A phenylalanine near the start of the target chain lies among aromatic side chains from both helices of a 79-residue minibinder. The target is a bacterial HTH marR-type domain-containing protein.

Target sequence: MCRRLERLFGDRIQSHLSTLGYDDVPAAAVSLLPLLEGKGVRPVTLANKLKISKQAVQQSLKPLETSKYVETVPDPTDGRGKLVKLTESGDTLLKTMHKVKQSVQDELRSQIGKKTFKKMEESLNEIEAILDPGIHD

Starting binder: SSEKELEEAFSKVIDEAFDKFWKKWDEVNVRAVVLRAETPPDSPEREEVEAEIDRMFEDLFSSFVDYLRRRLRKVLEKA

Backbone model:
């Protein structure tokens, strides 16, 4: 069950991104962009947050660097360190991803609301039937 | 009207649930991709890695559903 839901969300997100012309990166790599919002992030900070190795972080960032959605710059507070930050194109892709997520959210909101409302109406109809048996003609 | 108020309350709860969900989704999704990439499909560790990934997504979806169930029930109790 959970693996099917993982694929349904991932495939739906990828489909929306492809429709908008973002075929050059996998949707999983795009999940890194919200974590880079702001002034830039050290790869070790991402590794600690995600509970993965620094090497794995760098490998996950590689498609985004290749497509120029992120860039690595010297860390101004540590002369040996590097920061990974969004480019202008990366910021545009992040904003597009927010719209894609909102679209998925809106689809599910509609379905959740319909089902909840139907259950509420069914409960009220059952109560009315109990209180006034003569209504059922 | 109370129907319009009910719809607004549902929408607010659903928005709050998705705010929590998307933040966790990004972290879990990246971690799952990396764990699979580090573990060849035919390695002895793969079965344990897939079970860990399943648990991560189970926790994510269960938290989302539990939040919705709890909060939407409160909205219906006030209606």
């Amino acid at each position: 069950m959970c693996r099917r839901l993982e694929r349904l969300f991932g495939d739906r997100i990828q489909s929306h991104l492809s429709t908008l012309g973002y075929d050059d990166v996998p949707a999983a790599a795009v999940s890194l962009l919200p974590l880079l919002e702001g002034k830039g992030v050290r790869p070790v900070t991402l590794a600690n947050k995600l509970k993965i190795s620094k090497q794995a972080v760098q490998q996950s960032l590689k498609p985004l660097e290749t497509s120029k959605y992120v860039e690595t710059v010297p860390d101004p507070t540590d002369g040996r360190g590097k920061l990974v930050k969004l480019t202008e194109s990366g910021d545009t892709l992040l904003k597009t991803m927010h719209k894609v997520k909102q679209s998925v959210q809106d689809e599910l909101r509609s379905q959740i609301g319909k089902k909840t409302f139907k259950k509420m109406e069914e409960s009220l109809n059952e109560i009315e039937a109990i209180l006034d048996p003569g209504i059922h003609d | 009207s109370s129907e319009k108020e009910l719809e607004e309350a549902f929408s607010k709860v659903i928005d709050e649930a998705f705010d929590k969900f998307w933040k966790k989704w990004d972290e879990v999704n990246v971690r799952a991709v990396v764990l699979r990439a580090e573990t060849p499909p035919d390695s002895p560790e793969r079965e344990e890695v897939e079970a860990e990934i399943d648990r991560m997504f189970e926790d994510l979806f269960s938290s989302f559903v539990d939040y919705l169930r709890r909060r939407l029930r409160k909205v219906l109790e006030k209606a």

That residue is target Phe9, met by binder Phe21, Trp22, Trp25 and Phe61. Every verdict on binding comes from a calculation, and the structures too are predicted rather than measured. Swaps are always in the binder, and each candidate is compared with its parent, the best design so far.

## Candidate 1

Q: How would binding shift if the binder took on Asp15Glu, Asp26Arg and Leu76Phe?

A: It would likely weaken greatly. No reliable bound arrangement emerges, so the new contacts are unknown. In the parent's first helix, Asp15 pairs with target Arg109 and Asp26 with target Lys101. Arginine at 26 may turn attraction into repulsion.

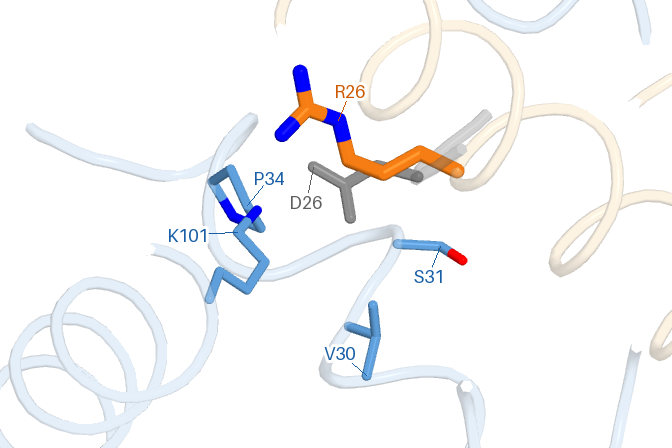
Asp26Arg (old side chain gray, new orange) with target Ser31, Pro34 and Lys101 (blue). Only one of the repeated predictions is pictured each time, with dashes for its possible hydrogen bonds; only those that persist from model to model count as bonds in the text.

## Candidate 2

Q: How does the Ser11Asp, Val33Asp, Leu76Ala variant bind compared with the parent?

A: It is predicted to bind more tightly. Ser11 only grazes target Arg109, whereas Asp11 forms a salt bridge and a backbone hydrogen bond with it. Asp33 and Ala76 keep the contacts with target Ala28 and Met120, respectively. The new charge pair is a plausible but unisolated cause, and all three swaps carry forward.

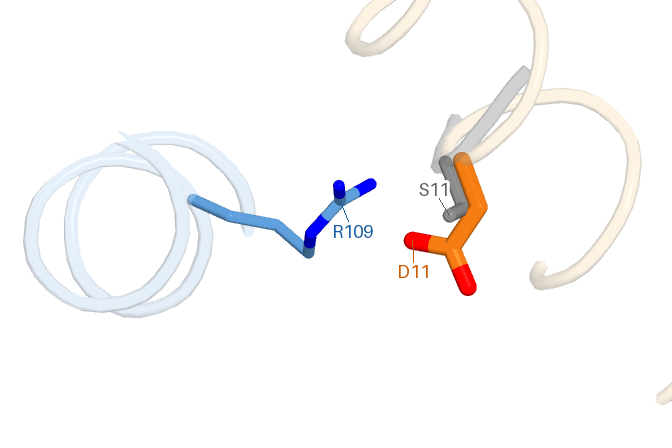
Ser11Asp with target Arg109.

## Candidate 3

Q: Do Asn29Phe, Glu58Gln and Phe61Met improve recognition of the target?

A: No, predicted recognition is about the same, and the parent stays. Phe29 trades a hydrogen bond to target Ser31 for packing against target Glu6, Ala27 and Ala28. In the second helix, Gln58 hydrogen-bonds to target Asp132, while Met61 loses target Phe9 and touches target Leu131. Gains and losses may cancel.

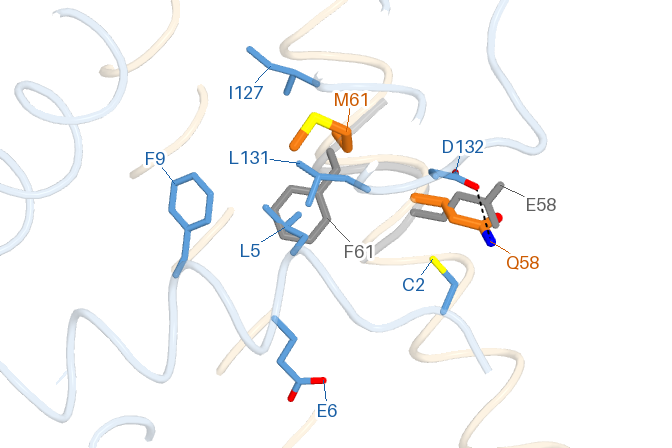
Phe61Met and Glu58Gln with target Cys2, Leu5, Phe9, Leu131 and Asp132.

## Candidate 4

Q: Are Glu27Ile, Asn29Val and Glu58Ser neutral as far as binding goes?

A: No, together they are predicted to be beneficial. Ile27 gives up a salt bridge to target Lys49 but stays against target Leu50. Val29 replaces a hydrogen bond with packing against target Ala28 and Ser31, and Ser58 lets go of target Cys2. Compact nonpolar side chains may suit this stretch of the first helix because they cost less to take out of water. This candidate becomes the parent.

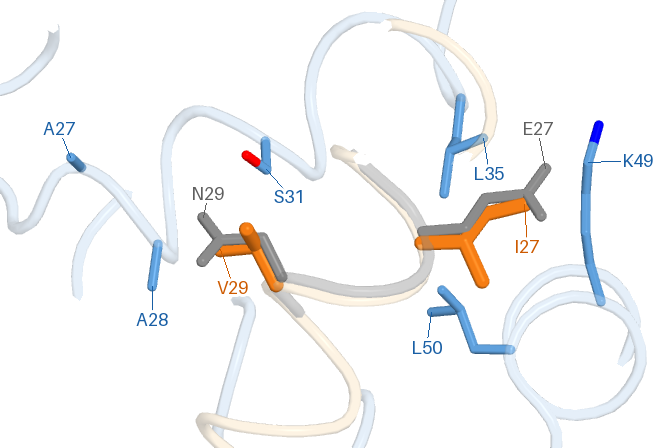
Glu27Ile and Asn29Val with target Ala28, Ser31, Lys49 and Leu50.

## Candidate 5

Q: Would Arg31Phe, Asp33Thr and Asp54Pro be expected to raise or lower binding?

A: Lower it, most likely. Phe31 reaches target Ile52 but cannot replace arginine's hydrogen bond to the backbone of target Leu50. Thr33 still rests on target Ala28. Proline, which lacks a backbone amide hydrogen, may also disturb the binder's second helix.

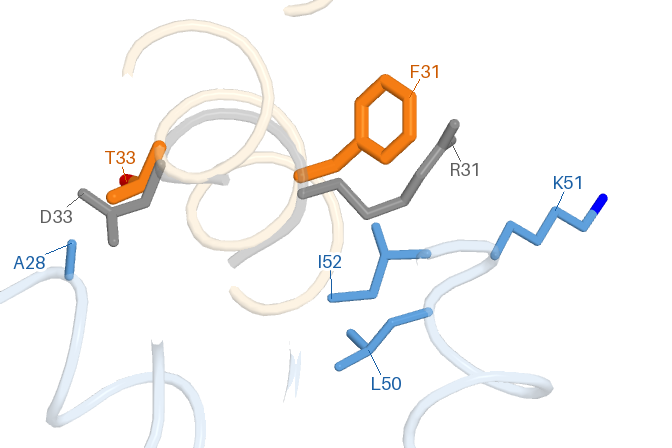
Arg31Phe and Asp33Thr with target Ala28, Leu50 and Ile52.

## Candidate 6

Q: How would binding shift with Ala37Arg, Arg71Asn and Arg73Gln?

A: It would probably not shift, so the parent stays. Unlike alanine, Arg37 reaches the target, hydrogen-bonding to its Gln59, Ser60 and Ala56 backbone. Gln73 loses a salt bridge to target Glu121, perhaps offsetting that gain. Position 71 makes no lasting contact either way.

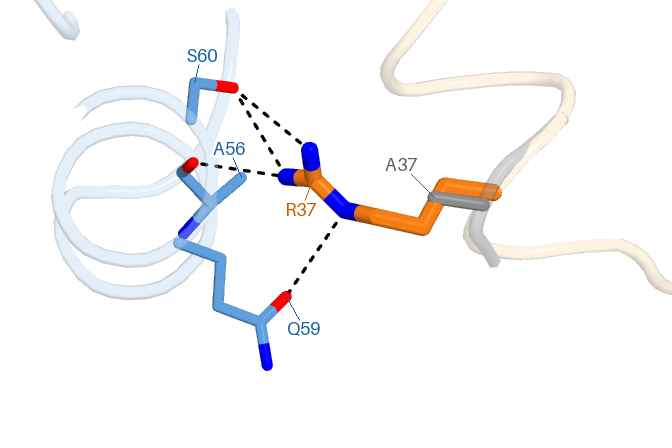
Ala37Arg with target Ala56, Gln59 and Ser60.

## Candidate 7

Q: How does the Phe10Tyr, Ala37Arg, Arg73Gln variant compare with the parent?

A: It is predicted to bind much as the parent does, and is not kept. Arg37 again gains its hydrogen bonds while Gln73 loses the salt bridge. The ring at binder position 10 moves from target Met120 to target Phe117, apparently exchanging one nonpolar partner for another.

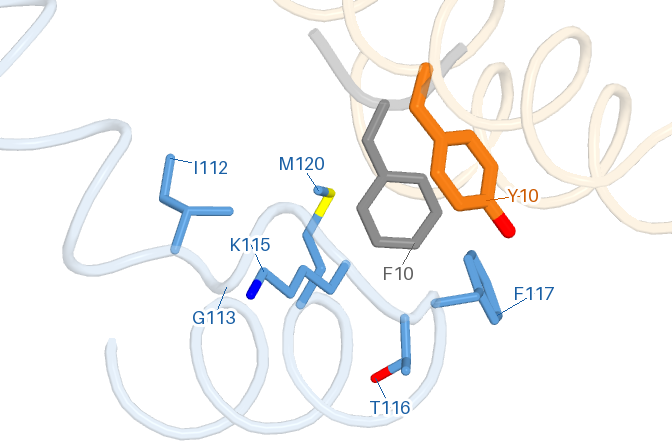
Phe10Tyr with target Phe117 and Met120.

## Candidate 8

Q: Do Glu7Gln, Asp54Thr and Phe57Tyr confer improved recognition?

A: No, modelled recognition is essentially unaffected, and the parent stays. Position 7 has no stable partner before or after, Thr54 merely brushes target Cys2, and Tyr57 lies against target Glu6 as phenylalanine does. The added hydroxyl seems to be tolerated.

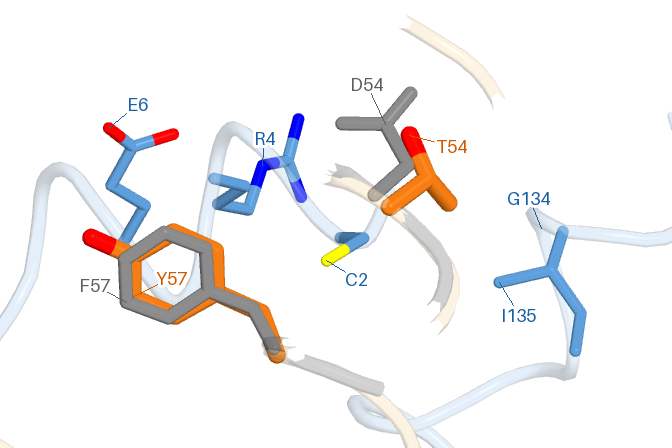
Asp54Thr and Phe57Tyr with target Cys2 and Glu6.

## Candidate 9

Q: Is the combination of Phe10Arg, Arg69Ala and Leu72Phe neutral for binding?

A: Yes, it is predicted to be neutral, and is not kept. Arg10 loses target Met120, and Ala69 loses a salt bridge to target Glu128. The larger Phe72 keeps target Met120 and spreads over target Gly113, Thr116 and Phe117, which may compensate.

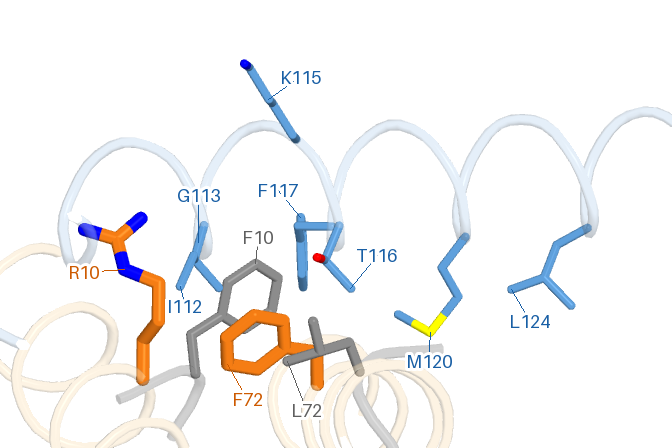
Leu72Phe and Phe10Arg with target Gly113, Thr116, Phe117 and Met120.

## Candidate 10

Q: Relative to the parent, would Phe21Ala, Ile27Phe and Ala76Phe raise or lower binding?

A: They are expected to lower it. Ala21 cannot reach target Phe9, and binder Trp22 loses that contact too. Phe27 adds packing against target Leu35 and Lys49, while Phe76 exchanges target Phe117 for Thr116. Thinning the aromatic cluster may cost more than the new rings return.

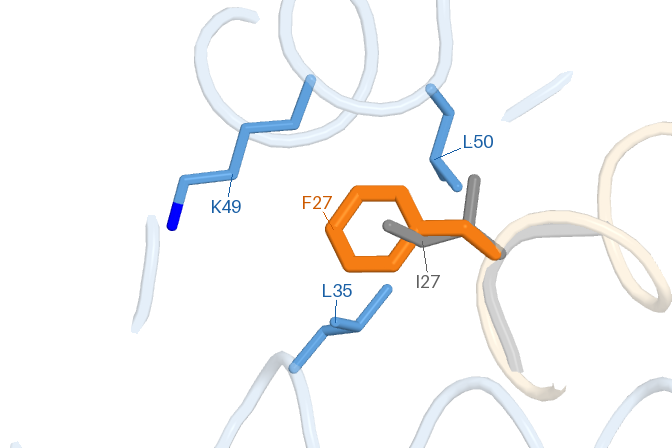
Ile27Phe with target Leu35, Lys49 and Leu50.

## Candidate 11

Q: How would binding shift if the binder took on Asp26Gly, Val34Ala and Glu38Val?

A: It would likely weaken. Gly26 forfeits the salt bridge to target Lys101 and the hydrogen bond to target Ser31, and glycine may loosen the helix. Ala34 keeps target Ile52 but loses target Ala56. Position 38 has little contact to lose, so the other swaps are likelier causes.

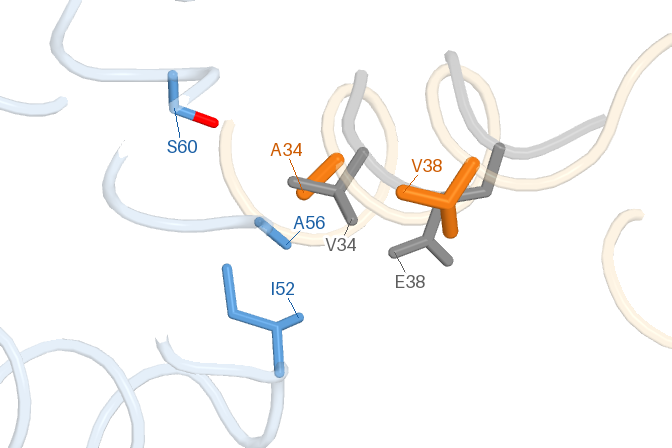
Val34Ala and Glu38Val with target Ile52, Ala56 and Ser60.

## Candidate 12

Q: How does the Phe18Leu, Arg31Lys, Phe64Val variant bind compared with the parent?

A: It is predicted to bind far more weakly. Binder Phe18 and Phe64 meet target Leu108 from different helices, and neither smaller replacement reaches it. Val64 also loses target Leu131, and Lys31 drops the hydrogen bond to the backbone of target Leu50. Uncovering the nonpolar patch around target Leu108 plausibly explains much of the loss.

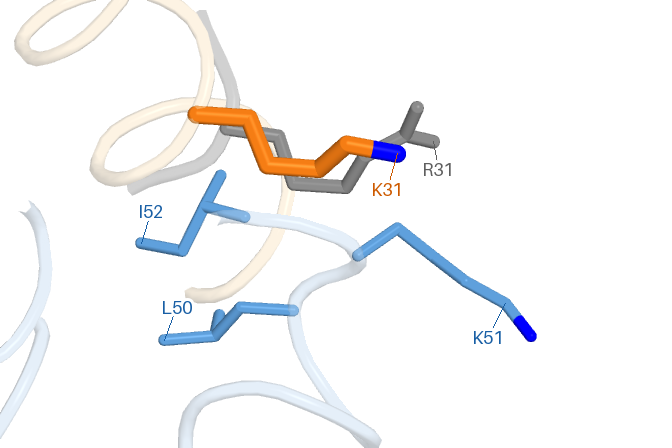
Arg31Lys with target Leu50, Lys51 and Ile52.

## Candidate 13

Q: Do Ile27Leu, Val29Lys and Ala76Leu improve recognition of the target?

A: No, predicted recognition worsens. Lys29 gains a salt bridge to target Glu6 but leaves target Ala28 and Ser31. Leu27 slides from target Leu50 to Leu35 and Lys49, and Leu76 moves off target Met120. Binder Asp26 also loses its hydrogen bond, while binder Arg31 and Asp33 come near like charges, suggesting a poorer fit along the first helix.

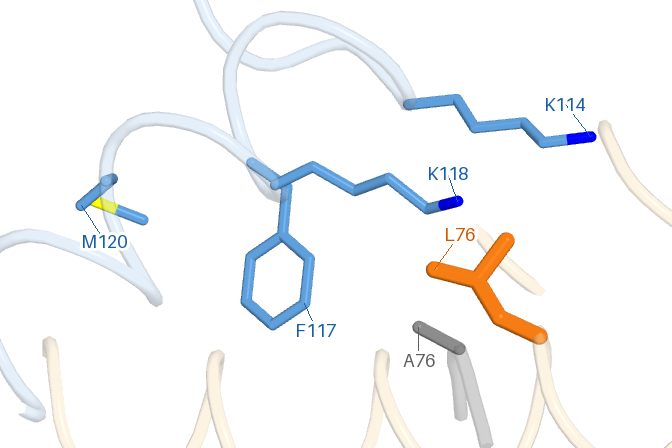
Ala76Leu with target Lys114, Phe117, Lys118 and Met120.

## Candidate 14

Q: Are Asp26Asn, Glu50Gln and Leu68Val neutral for binding?

A: No, they are predicted to be detrimental. Uncharged Asn26 offers target Lys101 a hydrogen bond in place of a salt bridge, and no longer hydrogen-bonds to target Ser31. Gln50 gains contact with target Arg3, while Val68 withdraws from marginal contacts. The charge at 26 may matter, though it is not tested alone.

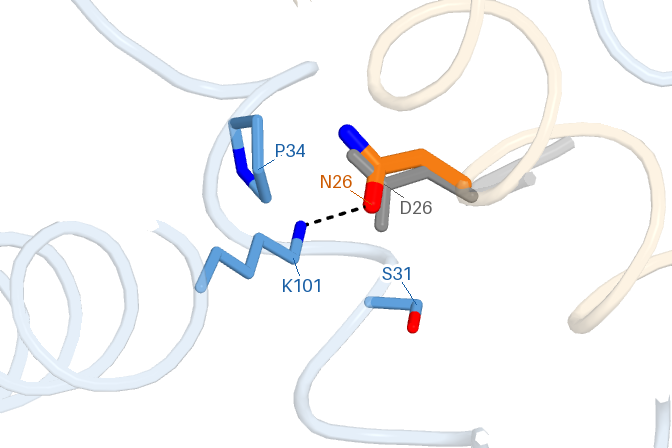
Asp26Asn with target Ser31, Pro34 and Lys101.

## Candidate 15

Q: Would Phe18Thr, Asp54Tyr and Ala79Asp be expected to raise or lower binding?

A: Lower it, most likely. Thr18 hydrogen-bonds to target Gln105 but falls short of target Leu108. Tyr54 gains packing against target Cys2, and Asp79, at the binder's tip, has no stable partner. The new contacts seem a poor exchange for the ring at 18.

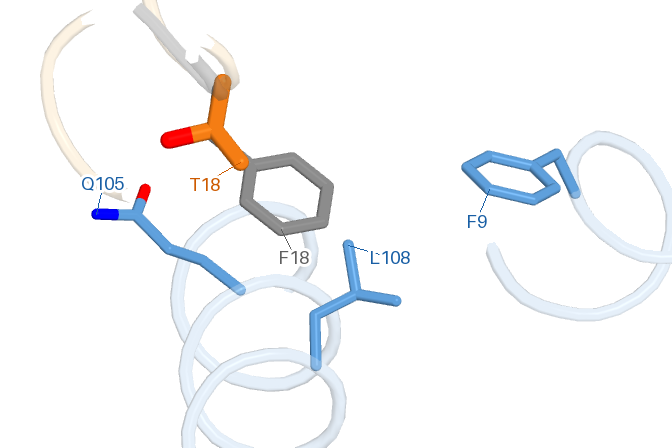
Phe18Thr with target Phe9, Gln105 and Leu108.

## Candidate 16

Q: How would binding shift with Phe18Gln, Phe61Ile and Arg69Met?

A: It would likely weaken sharply. Gln18 hydrogen-bonds to target Gln105 and Arg109 but loses target Leu108. Ile61 keeps target Leu5 while losing target Phe9 and Leu131, and Met69 cannot form the salt bridge to target Glu128. Nonpolar packing suffers on both helices, which may explain the size of the drop.

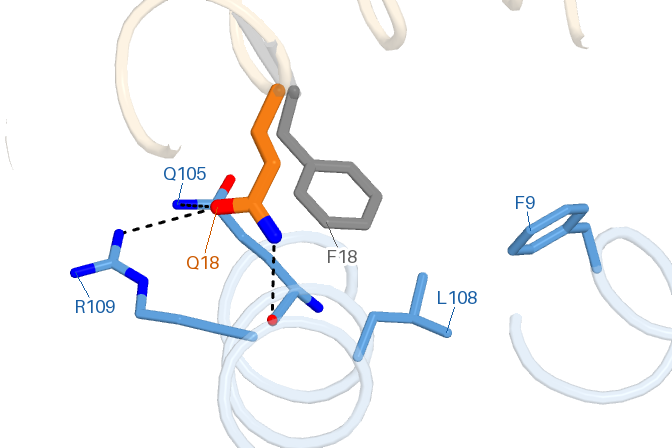
Phe18Gln with target Gln105, Leu108 and Arg109.

## Candidate 17

Q: How does the Ile14Val, Phe21His, Val34Glu variant compare with the parent?

A: It is predicted to bind far more weakly. Its placement is too uncertain for contacts to explain why. In the parent, Ile14 meets target Arg109 and Ile112, Phe21 meets target Phe9, and Val34 meets target Ile52 and Ala56. Smaller or more polar replacements could undermine each site.

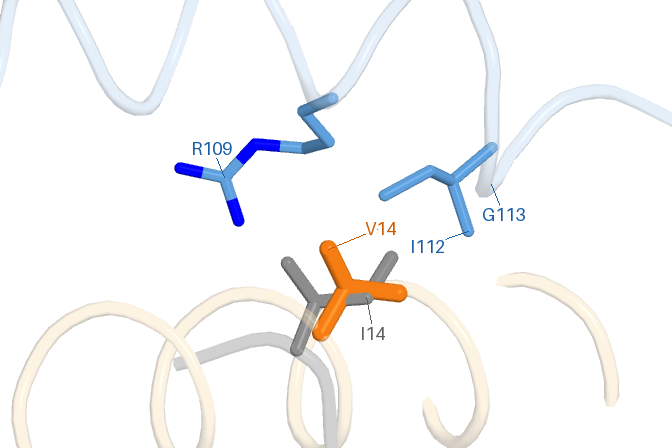
Ile14Val, laid onto the parent's pose, with target Arg109, Ile112 and Gly113.

## Candidate 18

Q: Do Ile14Asp, Phe18His and Asp26Thr confer improved recognition?

A: No, predicted recognition worsens greatly. Asp14 gains a salt bridge to target Arg109 but leaves target Ile112, and His18 loses target Leu108. Thr26 hydrogen-bonds to the backbone of target Ser31 but gives up the pairing with target Lys101. Again, a new polar contact appears unable to make up for what is lost.

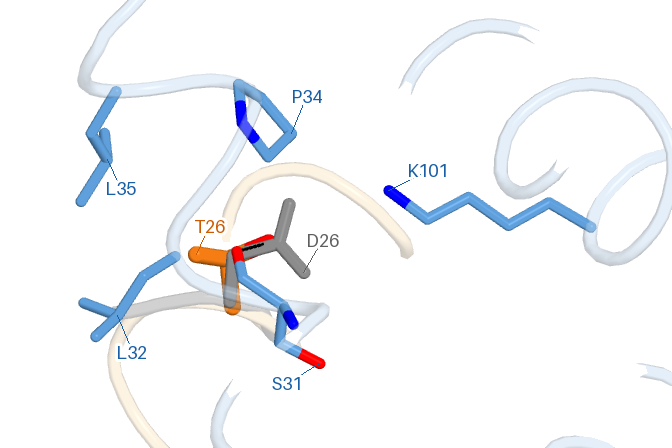
Asp26Thr with target Ser31, Leu35 and Lys101.

## What the target wants

The best design by prediction is candidate 4, which differs from the start by Ser11Asp, Glu27Ile, Asn29Val, Val33Asp, Glu58Ser and Leu76Ala. Its interface is modelled with confidence.

Final binder: SSEKELEEAFDKVIDEAFDKFWKKWDIVVVRADVLRAETPPDSPEREEVEAEIDRMFSDLFSSFVDYLRRRLRKVAEKA

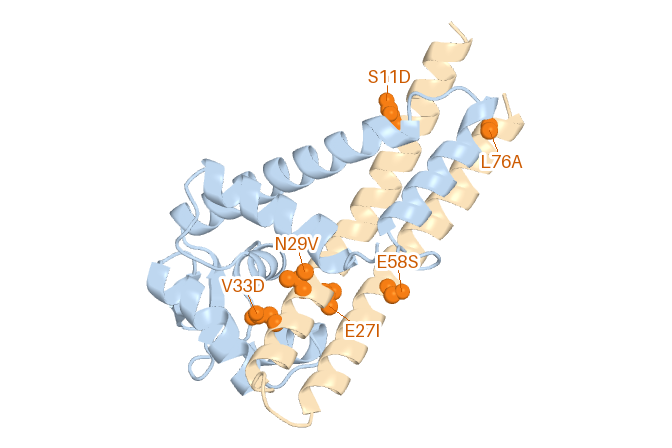
The final complex, with the target pale blue, the binder pale orange and side chains that differ from the start as orange spheres.

Because swaps come in groups, the preference at each position is an inference. The predictions favor an aromatic core, with binder Phe21, Trp22, Trp25 and Phe61 around target Phe9, and binder Phe18 and Phe64 against target Leu108. Around it they favor branched nonpolar side chains: binder Ile14 on target Ile112, Ile27 on target Leu50, Val29 on target Ala28, and Val34 on target Ile52 and Ala56.

They also favor acids opposite the target's basic residues, with binder Asp11 and Asp15 at target Arg109 and binder Asp26 at target Lys101. Binder Arg31, which bonds to the target's backbone, and the small Ala76 appear worth keeping. Binder positions 10, 37, 57, 72 and 73 seem more tolerant.

The predictions argue against replacing binder Phe18 or Asp26, since every candidate that does so falls behind, and against smaller or more polar side chains at binder positions 14, 21 and 34. They favor preserving the core's packing over trading it for extra hydrogen bonds or salt bridges.